A tryptophan on a β-strand lies amid aromatic and acidic side chains at the binding site of this target, a DUF3859 domain-containing protein from Alteromonadaceae. The binder is an 82-residue miniprotein.

Target sequence: MAKHKIKVTVESFGIYGDWQSSTKKMPKILETTTLIPAQIDIEFGLTISVLNAKGNTIKWCIDHPKITDKKGRQMAPFEGDEYIRNNKWSFYLGDTLWAPLEDKVGDWHMYLMIDDELVAEKTFRVTLEDIDDIKQGAFWKRRGF

Starting binder: MSASSEDFRRLREVLREAKNLGGDVYVYLDENNNIYIFVPPELRGELQRIVERMREEGWPDAYIAHLIRMLFRMILFSIEEQ

In silico complex, binder last:
Amino acid sequence: MAKHKIKVTVESFGIYGDWQSSTKKMPKILETTTLIPAQIDIEFGLTISVLNAKGNTIKWCIDHPKITDKKGRQMAPFEGDEYIRNNKWSFYLGDTLWAPLEDKVGDWHMYLMIDDELVAEKTFRVTLEDIDDIKQGAFWKRRGF
Amino acid sequence: MSASSEDFRRLREVLREAKNLGGDVYVYLDENNNIYIFVPPELRGELQRIVERMREEGWPDAYIAHLIRMLFRMILFSIEEQ
């Protein structure tokens, strides 16, 4: 019997609301964006759907900015894997921010791989800067009625 | 490298078992950033050993709390559709 191709789709990305452990549902997207304000406990990432990958292992990575451990070493990217048990599977890859915020500022590259091939990714910019200024440039600064 | 891949893998396994037992996982940081973790009693010993190894590798409690919340979210948000 012919085997269907693996299909990975990014269903949403950005800022998400509080999760509810008892409901077993995907987190609710609040804003589609790659520009993330540096705030304690802000939730950001991406959701994917995966078809026809039963029996595969998906590896994920969150390649965060330079965050140093107590010994002054750069903390490694966050990594893991999931064994795919069904041909129809959904997953959320995301993170939150914790104190201090200064070493979380920068690019957060989140990605997933099957058989060493990239199947989904997003890069988020975490910033302490005024997001309204970034998104809208100088034009929007002058609209203060 | 702060935490070994084995510690990270073991943490995921403990959290997956917590879900399978139908228990809740709660992570609390007090005002001094000391971590408190509530899991099914059967898993407390193993989780405590993992957390202590992560501390020895240089991970602050705030980061360990973050990891536990993040990994448990991912376990909950791994949804098989028929």

That tryptophan is target W60, and the binder's third helix lies against it. Every structure and effect on binding here is a prediction model's presumably reasonable guess, not a measurement. Each round makes swaps in the template, the best binder so far, and is judged against it.

## Round 1

What do W59→A/E81→V do to the starting binder?

They are predicted to be very helpful, and both enter the template. Near the binder's end, V81 keeps the glutamate's backbone hydrogen bond and packing with target K88 and adds contact with target W89 and S90. Valine favors an extended backbone, which may suit this strand. In a binder loop, A59 gives up most of the tryptophan's contact with target M75. Either swap could supply the gain.

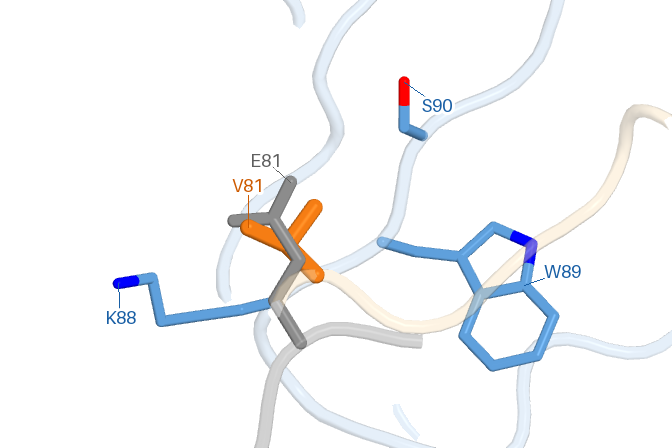
E81→V beside target K88, W89 and S90, with the old side chain gray, the new one orange and target residues blue. The close-ups each come from a single predicted structure, whose polar contacts are dashed; some don't hold up in repeat predictions, and the text doesn't count them.

## Round 2

How does the binder fare with F8→M/L71→R/E80→R?

The set is predicted to be very harmful, leaving no reliable bound arrangement. In the template, F8 in the first helix rests on target F78 and E79, L71 in the third on target W60, and E80 in the terminal strand on target N86 and W89. Putting a charge in place of the greasy contact with target W60 is a plausible cause, though not an isolated one.

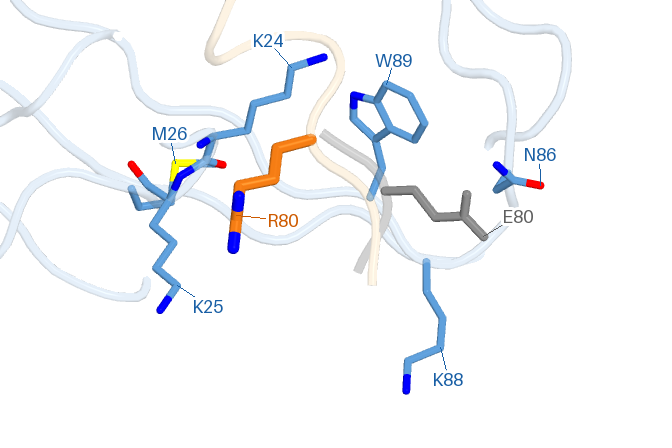
E80→R, overlaid on the template's pose, near target N86, K88 and W89.

## Round 3

What comes of G58→D/L71→F/I79→R?

Together they are predicted to be helpful, and all three are carried forward. Binder loop residue D58 adds salt bridges to target K71 and R73, despite sitting near the like-charged target D69. Binder F71 meets target W60 with an aromatic ring. In the binder's strand, R79 trades packing against target M26 for a hydrogen bond to the backbone of target K24. Any of these may contribute.

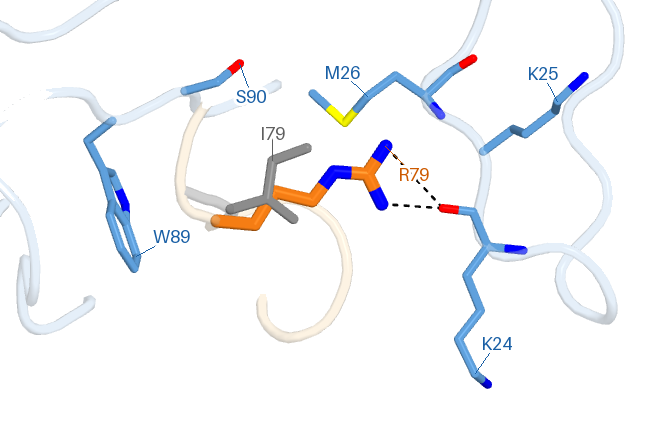
I79→R with target K24, M26 and S90.

## Round 4

Does D24→Y/E57→N/M74→S change the outlook?

No, the trio is predicted to be harmless but no advance, so the template stays. In the third helix, S74 still touches target W60 and exchanges target L93 for F91, suggesting that a long side chain is optional here. Binder N57 gains a backbone hydrogen bond with target R73, while binder loop position 24 only grazes the target in either form.

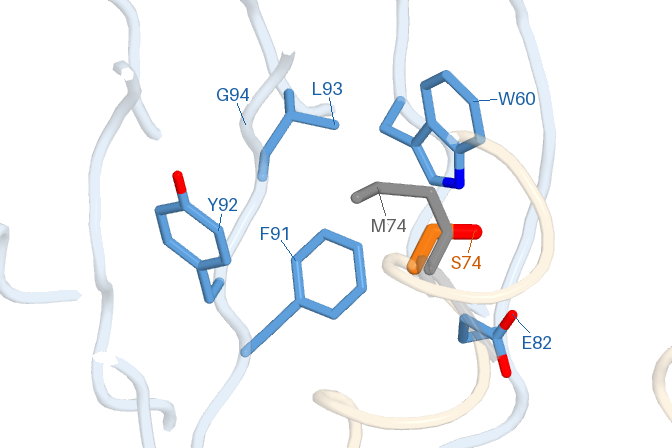
M74→S among target W60, F91 and L93.

## Round 5

What is the effect of D58→E/F77→V?

This pair is predicted to be harmful and is dropped. At the end of the third helix, F77 nestles among target W19, K25, M26, P27 and Y92. Valine reaches only target Y92 and loses the backbone hydrogen bond to it. Binder E58 keeps its charge but loses the salt bridges to target K71 and R73. An underfilled pocket may explain the decline, though the loop swap could share the blame.

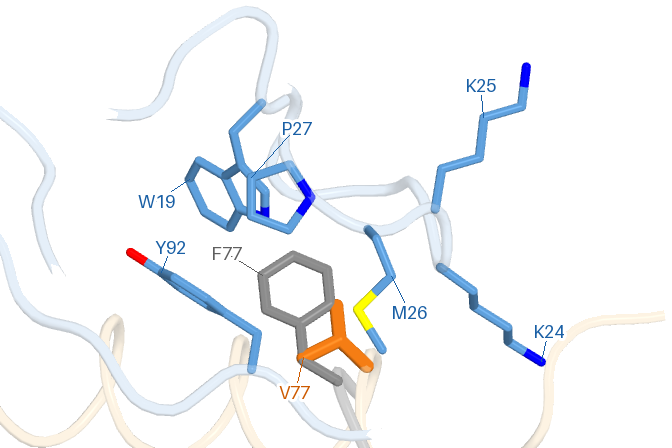
F77→V facing target W19, M26, P27 and Y92.

## Round 6

Where does M70→I/S78→P leave the design?

It falls behind the template, as the swaps are predicted to be harmful. In the binder's strand, S78 hydrogen-bonds to target W89 and lies against target E82 and F91. Proline loses all of this, and neighboring binder F77 loses its backbone bond to target Y92. Since I70 in the third helix keeps and extends the methionine's contacts, strand distortion by proline seems the likelier cause.

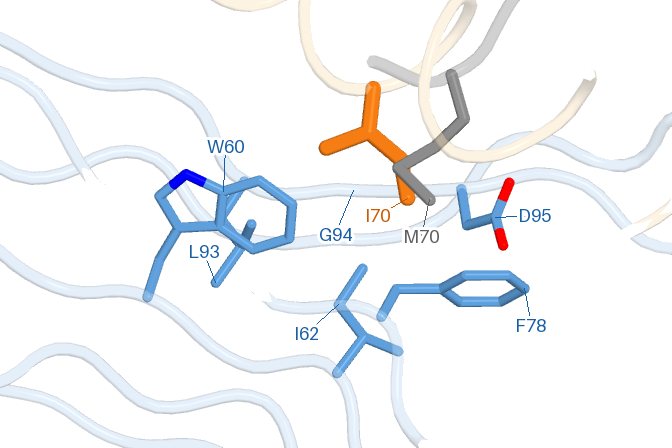
M70→I beside target W60, I62, F78 and D95.

## Round 7

How does E57→M/R79→L/V81→K compare with the template?

The combination is predicted to be harmful and is set aside. Binder L79 leans on target K24 and M26 but cannot make arginine's side-chain hydrogen bond. Binder K81 holds target K88 yet lets go of target W89 and S90, much like the original glutamate. Position 57, in the second helix, remains marginal, so the cost probably arises along the binder's tail.

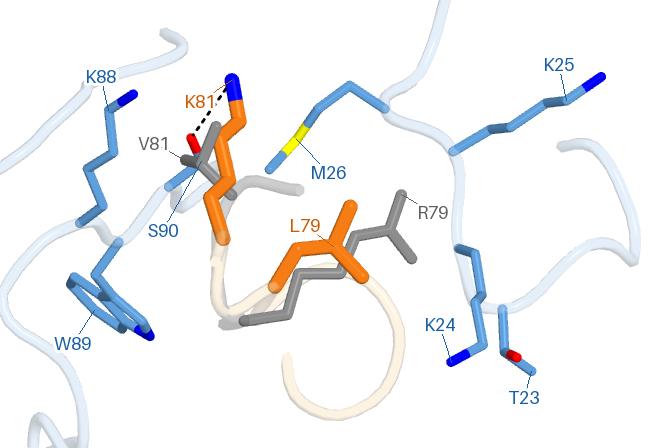
R79→L/V81→K along target K24, M26, K88, W89 and S90.

## Round 8

What happens with F8→K/M74→I/E80→P?

These swaps are predicted to be helpful, and they make the new template. Binder I74 stays on target W60 and shifts from target L93 to F91. Binder P80 loses a hydrogen bond to target N86 but still lies against it and target W89, and its ring may stiffen the tail. Binder K8 gives up the contact with target F78. The contacts alone do not clearly explain the gain.

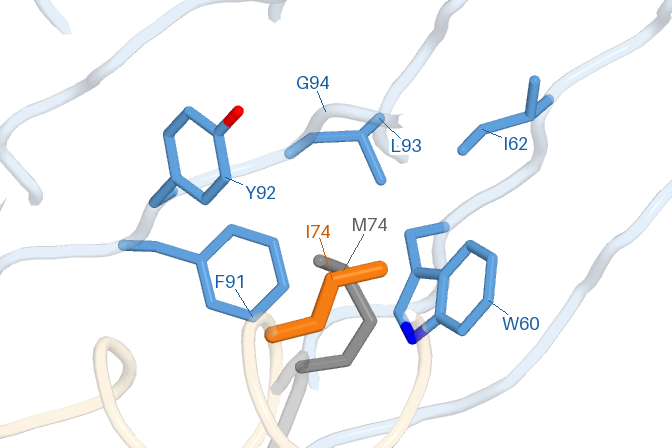
M74→I among target W60, F91 and L93.

## Round 9

What does S4→E/M70→L/F77→L bring?

The set is predicted to be harmless, with no gain to carry forward. Binder L70 matches methionine's contacts with target F78 and D95, and loop position 4 has no lasting partner. Binder L77 loses target K24, K25 and P27 and the backbone bond to target Y92, but still touches target W19, M26 and Y92. That is more than valine managed, and apparently enough.

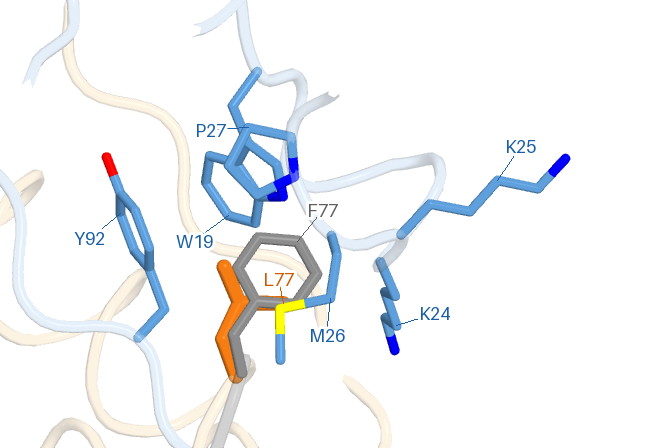
F77→L facing target W19, M26, P27 and Y92.

## Round 10

How does A62→E/R73→K/F77→L turn out?

It comes out level: the swaps are predicted to be harmless, and the template stands. In the third helix, K73 reproduces arginine's salt bridge to target E43 and its packing against target W19 and Y92, as suits another long, positive side chain. Binder L77 again fills part of its pocket, while binder E62 makes no consistent contact.

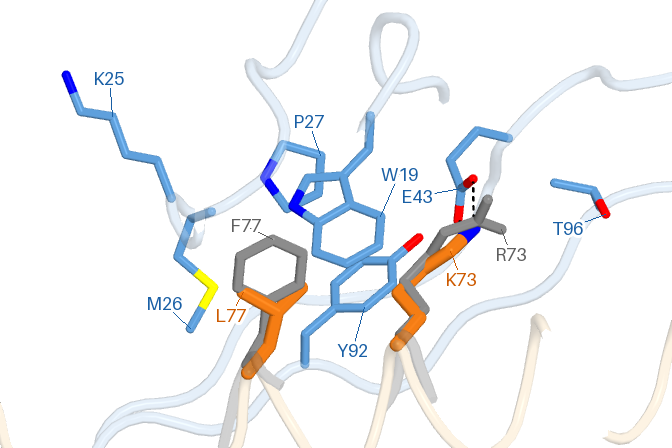
R73→K/F77→L with target W19, M26, E43 and Y92.

## Round 11

What follows from S2→W/R73→V/F77→E?

They are predicted to be severely harmful, and the binder can no longer be placed with confidence. Valine cannot form the salt bridge to target E43, and glutamate would bring a charge into the largely nonpolar pocket around target W19, M26 and Y92. That mismatch is a reasonable suspect, although added bulk at binder position 2, which skims target D69 and M75, could also matter.

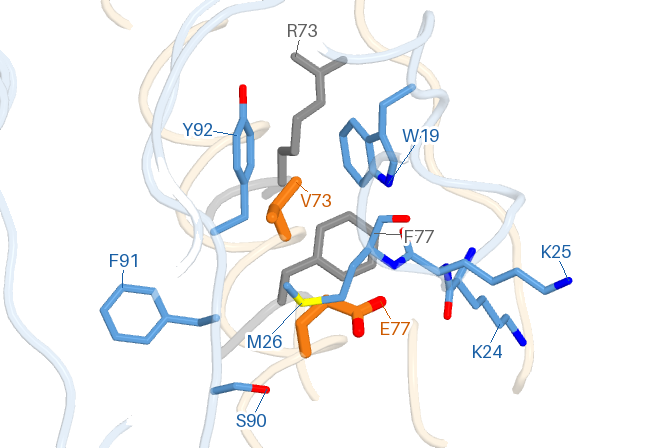
R73→V/F77→E near target W19, M26 and Y92.

## Round 12

What about R73→K/F77→L on their own?

The pair is predicted to be harmless, without displacing the template. Binder K73 keeps the salt bridge to target E43, and binder L77 keeps target W19, M26 and Y92. The similar result in round 10 suggests that A62→E was not masking a cost or a benefit.

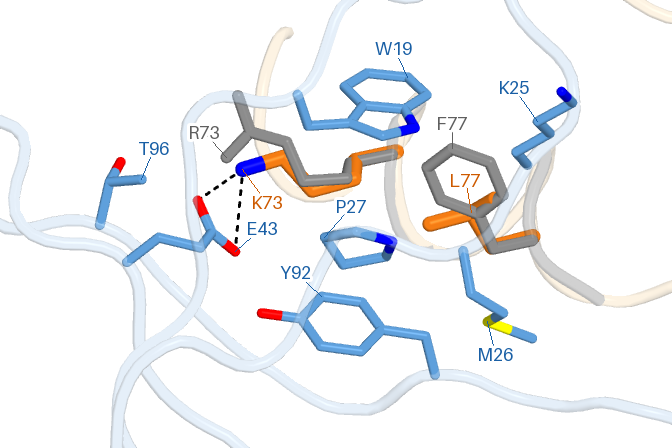
R73→K/F77→L beside target W19, P27, E43 and Y92.

## Round 13

Does D7→L/R73→K/F77→L behave any differently?

Hardly, for it too is predicted to be harmless and is not adopted. Position 7, in the first helix, has no regular target contact as either aspartate or leucine. Binder K73 adds a hydrogen bond to target T96, with no evident benefit.

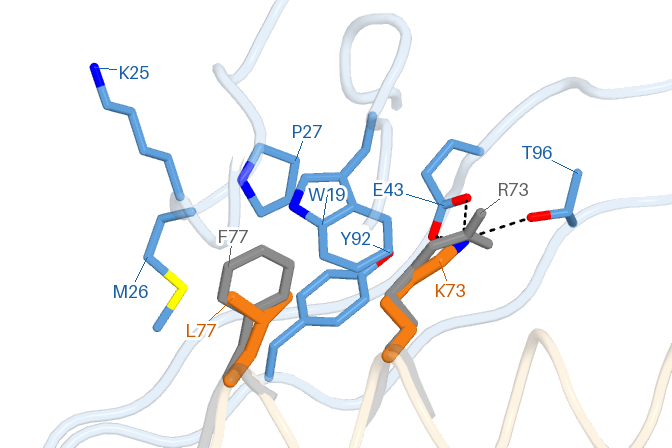
R73→K/F77→L with target W19, E43, Y92 and T96.

## Round 14

How does the design respond to P60→S/R73→K?

Little moves, so the swaps are predicted to be harmless and the template is unchanged. Binder loop position 60 stays largely clear of the target. Binder K73 pairs with target E43 and again reaches target T96. Lysine thus seems able to stand in for arginine whether binder position 77 is phenylalanine or leucine.

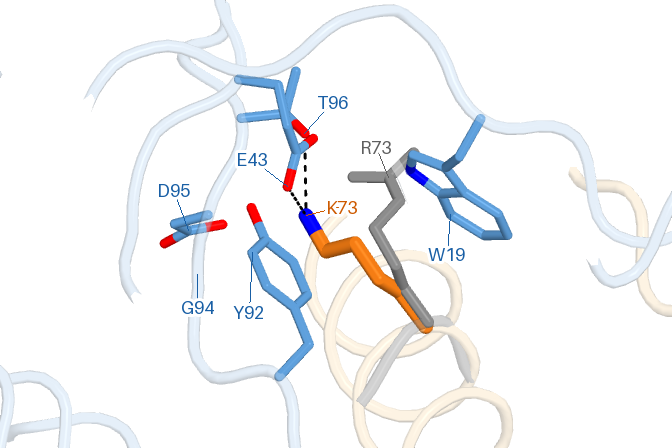
R73→K among target W19, E43, Y92 and T96.

## Round 15

What is the verdict on M70→L/F77→L?

The two leucines are predicted to be harmless, though no better than the template. Binder L70 covers target F78 and D95, and binder L77 sits against target W19, M26 and Y92. This repeats round 9 without S4→E, implying that both sites accept a medium-sized hydrophobic side chain.

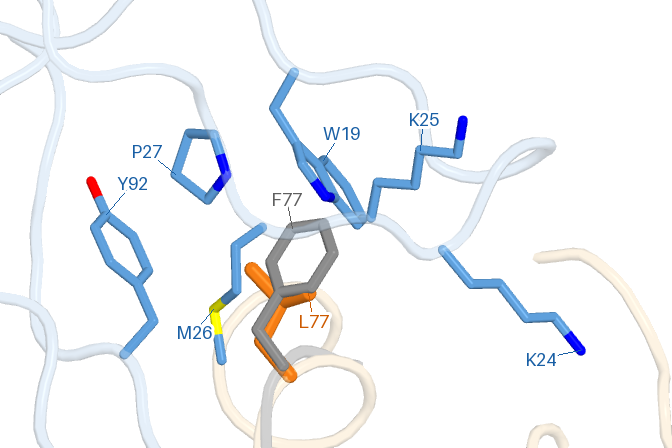
F77→L beside target W19, K25, M26 and Y92.

## Round 16

What do Y63→W/S78→K do?

They are predicted to be highly harmful, with no dependable model of the complex. In the template, Y63 of the third helix lies on target M75 and F78, while the small S78 fits among target E82, W89 and F91. Both replacements are larger, so crowding at either site is plausible, even though lysine might seem a good partner for target E82.

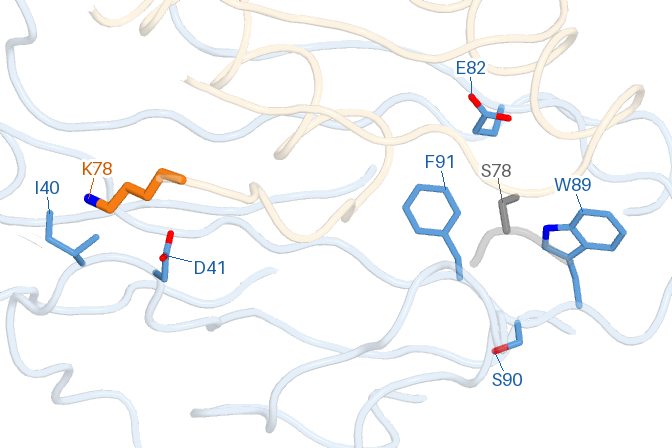
S78→K, overlaid on the template's pose, near target E82, W89 and F91.

## Round 17

Where does D58→G/F72→Y/R73→S lead?

The trio is predicted to be harmless, and the template is retained. Binder G58 loses the salt bridge to target K71, and binder S73 loses the one to target E43 while still touching target W19 and Y92. Next door in the third helix, Y72 settles more fully on target W19. Either those salt bridges matter little, or new contacts make up for them.

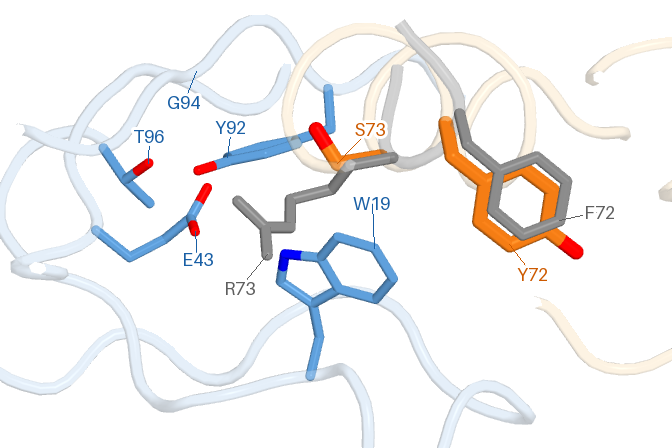
F72→Y/R73→S with target W19, E43 and Y92.

## Round 18

What results from R12→E/V25→A/F72→Y?

This set is predicted to be very harmful, and no trustworthy binding position emerges. In the first helix, R12 hydrogen-bonds to the backbone of target E79 and rests on target G80. Glutamate cannot donate that bond and would face an acidic stretch. Since F72→Y was tolerated in round 17 and binder loop residue V25 only brushes target S21, the charge reversal is the likeliest cause.

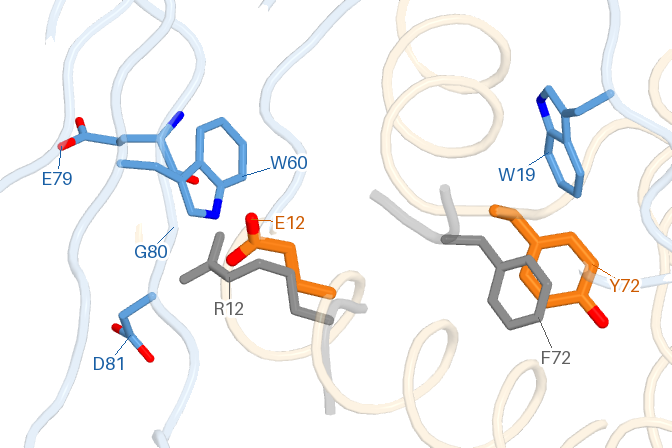
R12→E/F72→Y, overlaid on the template's pose, near target W19, E79, G80 and D81.

## Round 19

How does R16→Q/F71→I fare?

The pair is predicted to be strongly harmful and is discarded. In the first helix, R16 forms salt bridges with target D81 and E82, whereas neutral glutamine holds no lasting contact. Binder I71 loses the phenylalanine's contact with target W60. Leucine also reached that ring, so shape may matter as well as greasiness. The two losses cannot be weighed separately.

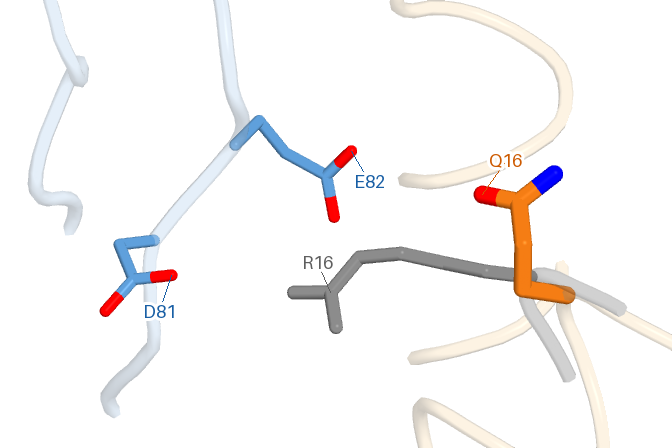
R16→Q opposite target D81 and E82.

## The resulting design

The best binder is the template from round 8, predicted to bind far better than the start. It carries F8→K/G58→D/W59→A/L71→F/M74→I/I79→R/E80→P/E81→V.

Final sequence: MSASSEDKRRLREVLREAKNLGGDVYVYLDENNNIYIFVPPELRGELQRIVERMREEDAPDAYIAHLIRMFFRIILFSRPVQ

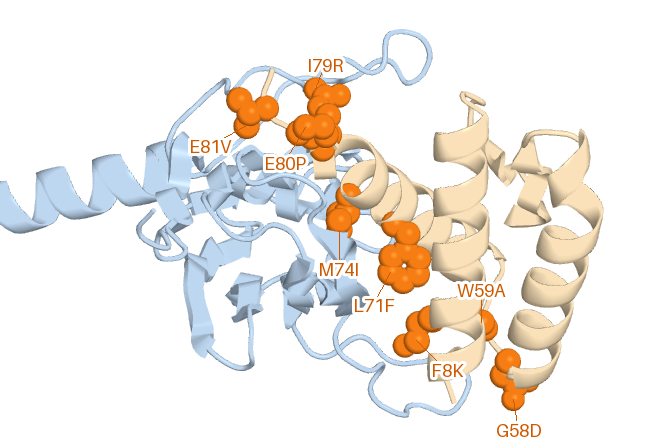
The whole final complex, with the target pale blue, the binder pale orange and side chains that differ from the start as orange spheres.

## What this target wants

The predictions favor a hydrophobic helix face, a short paired strand and positive charge opposite target E79 to E82. Because swaps came in groups, preferences at single positions are inferences.

On the binder's third helix, they favor phenylalanine at 71 and isoleucine at 74 against target W60, methionine or leucine at 70, and phenylalanine or leucine at 77 between target W19, M26 and Y92. Binder position 73 accepts arginine or lysine, and even serine in one combination. Along the binder's tail, they favor a small serine at 78, then arginine, proline and valine, with backbone bonds to target S90 and K88. On the first helix, arginines at 12 and 16 suit the acidic stretch.

The predictions disfavor designs that remove those two arginines, put charge or a β-branched side chain at binder 71 or 77, or place proline or lysine at binder 78.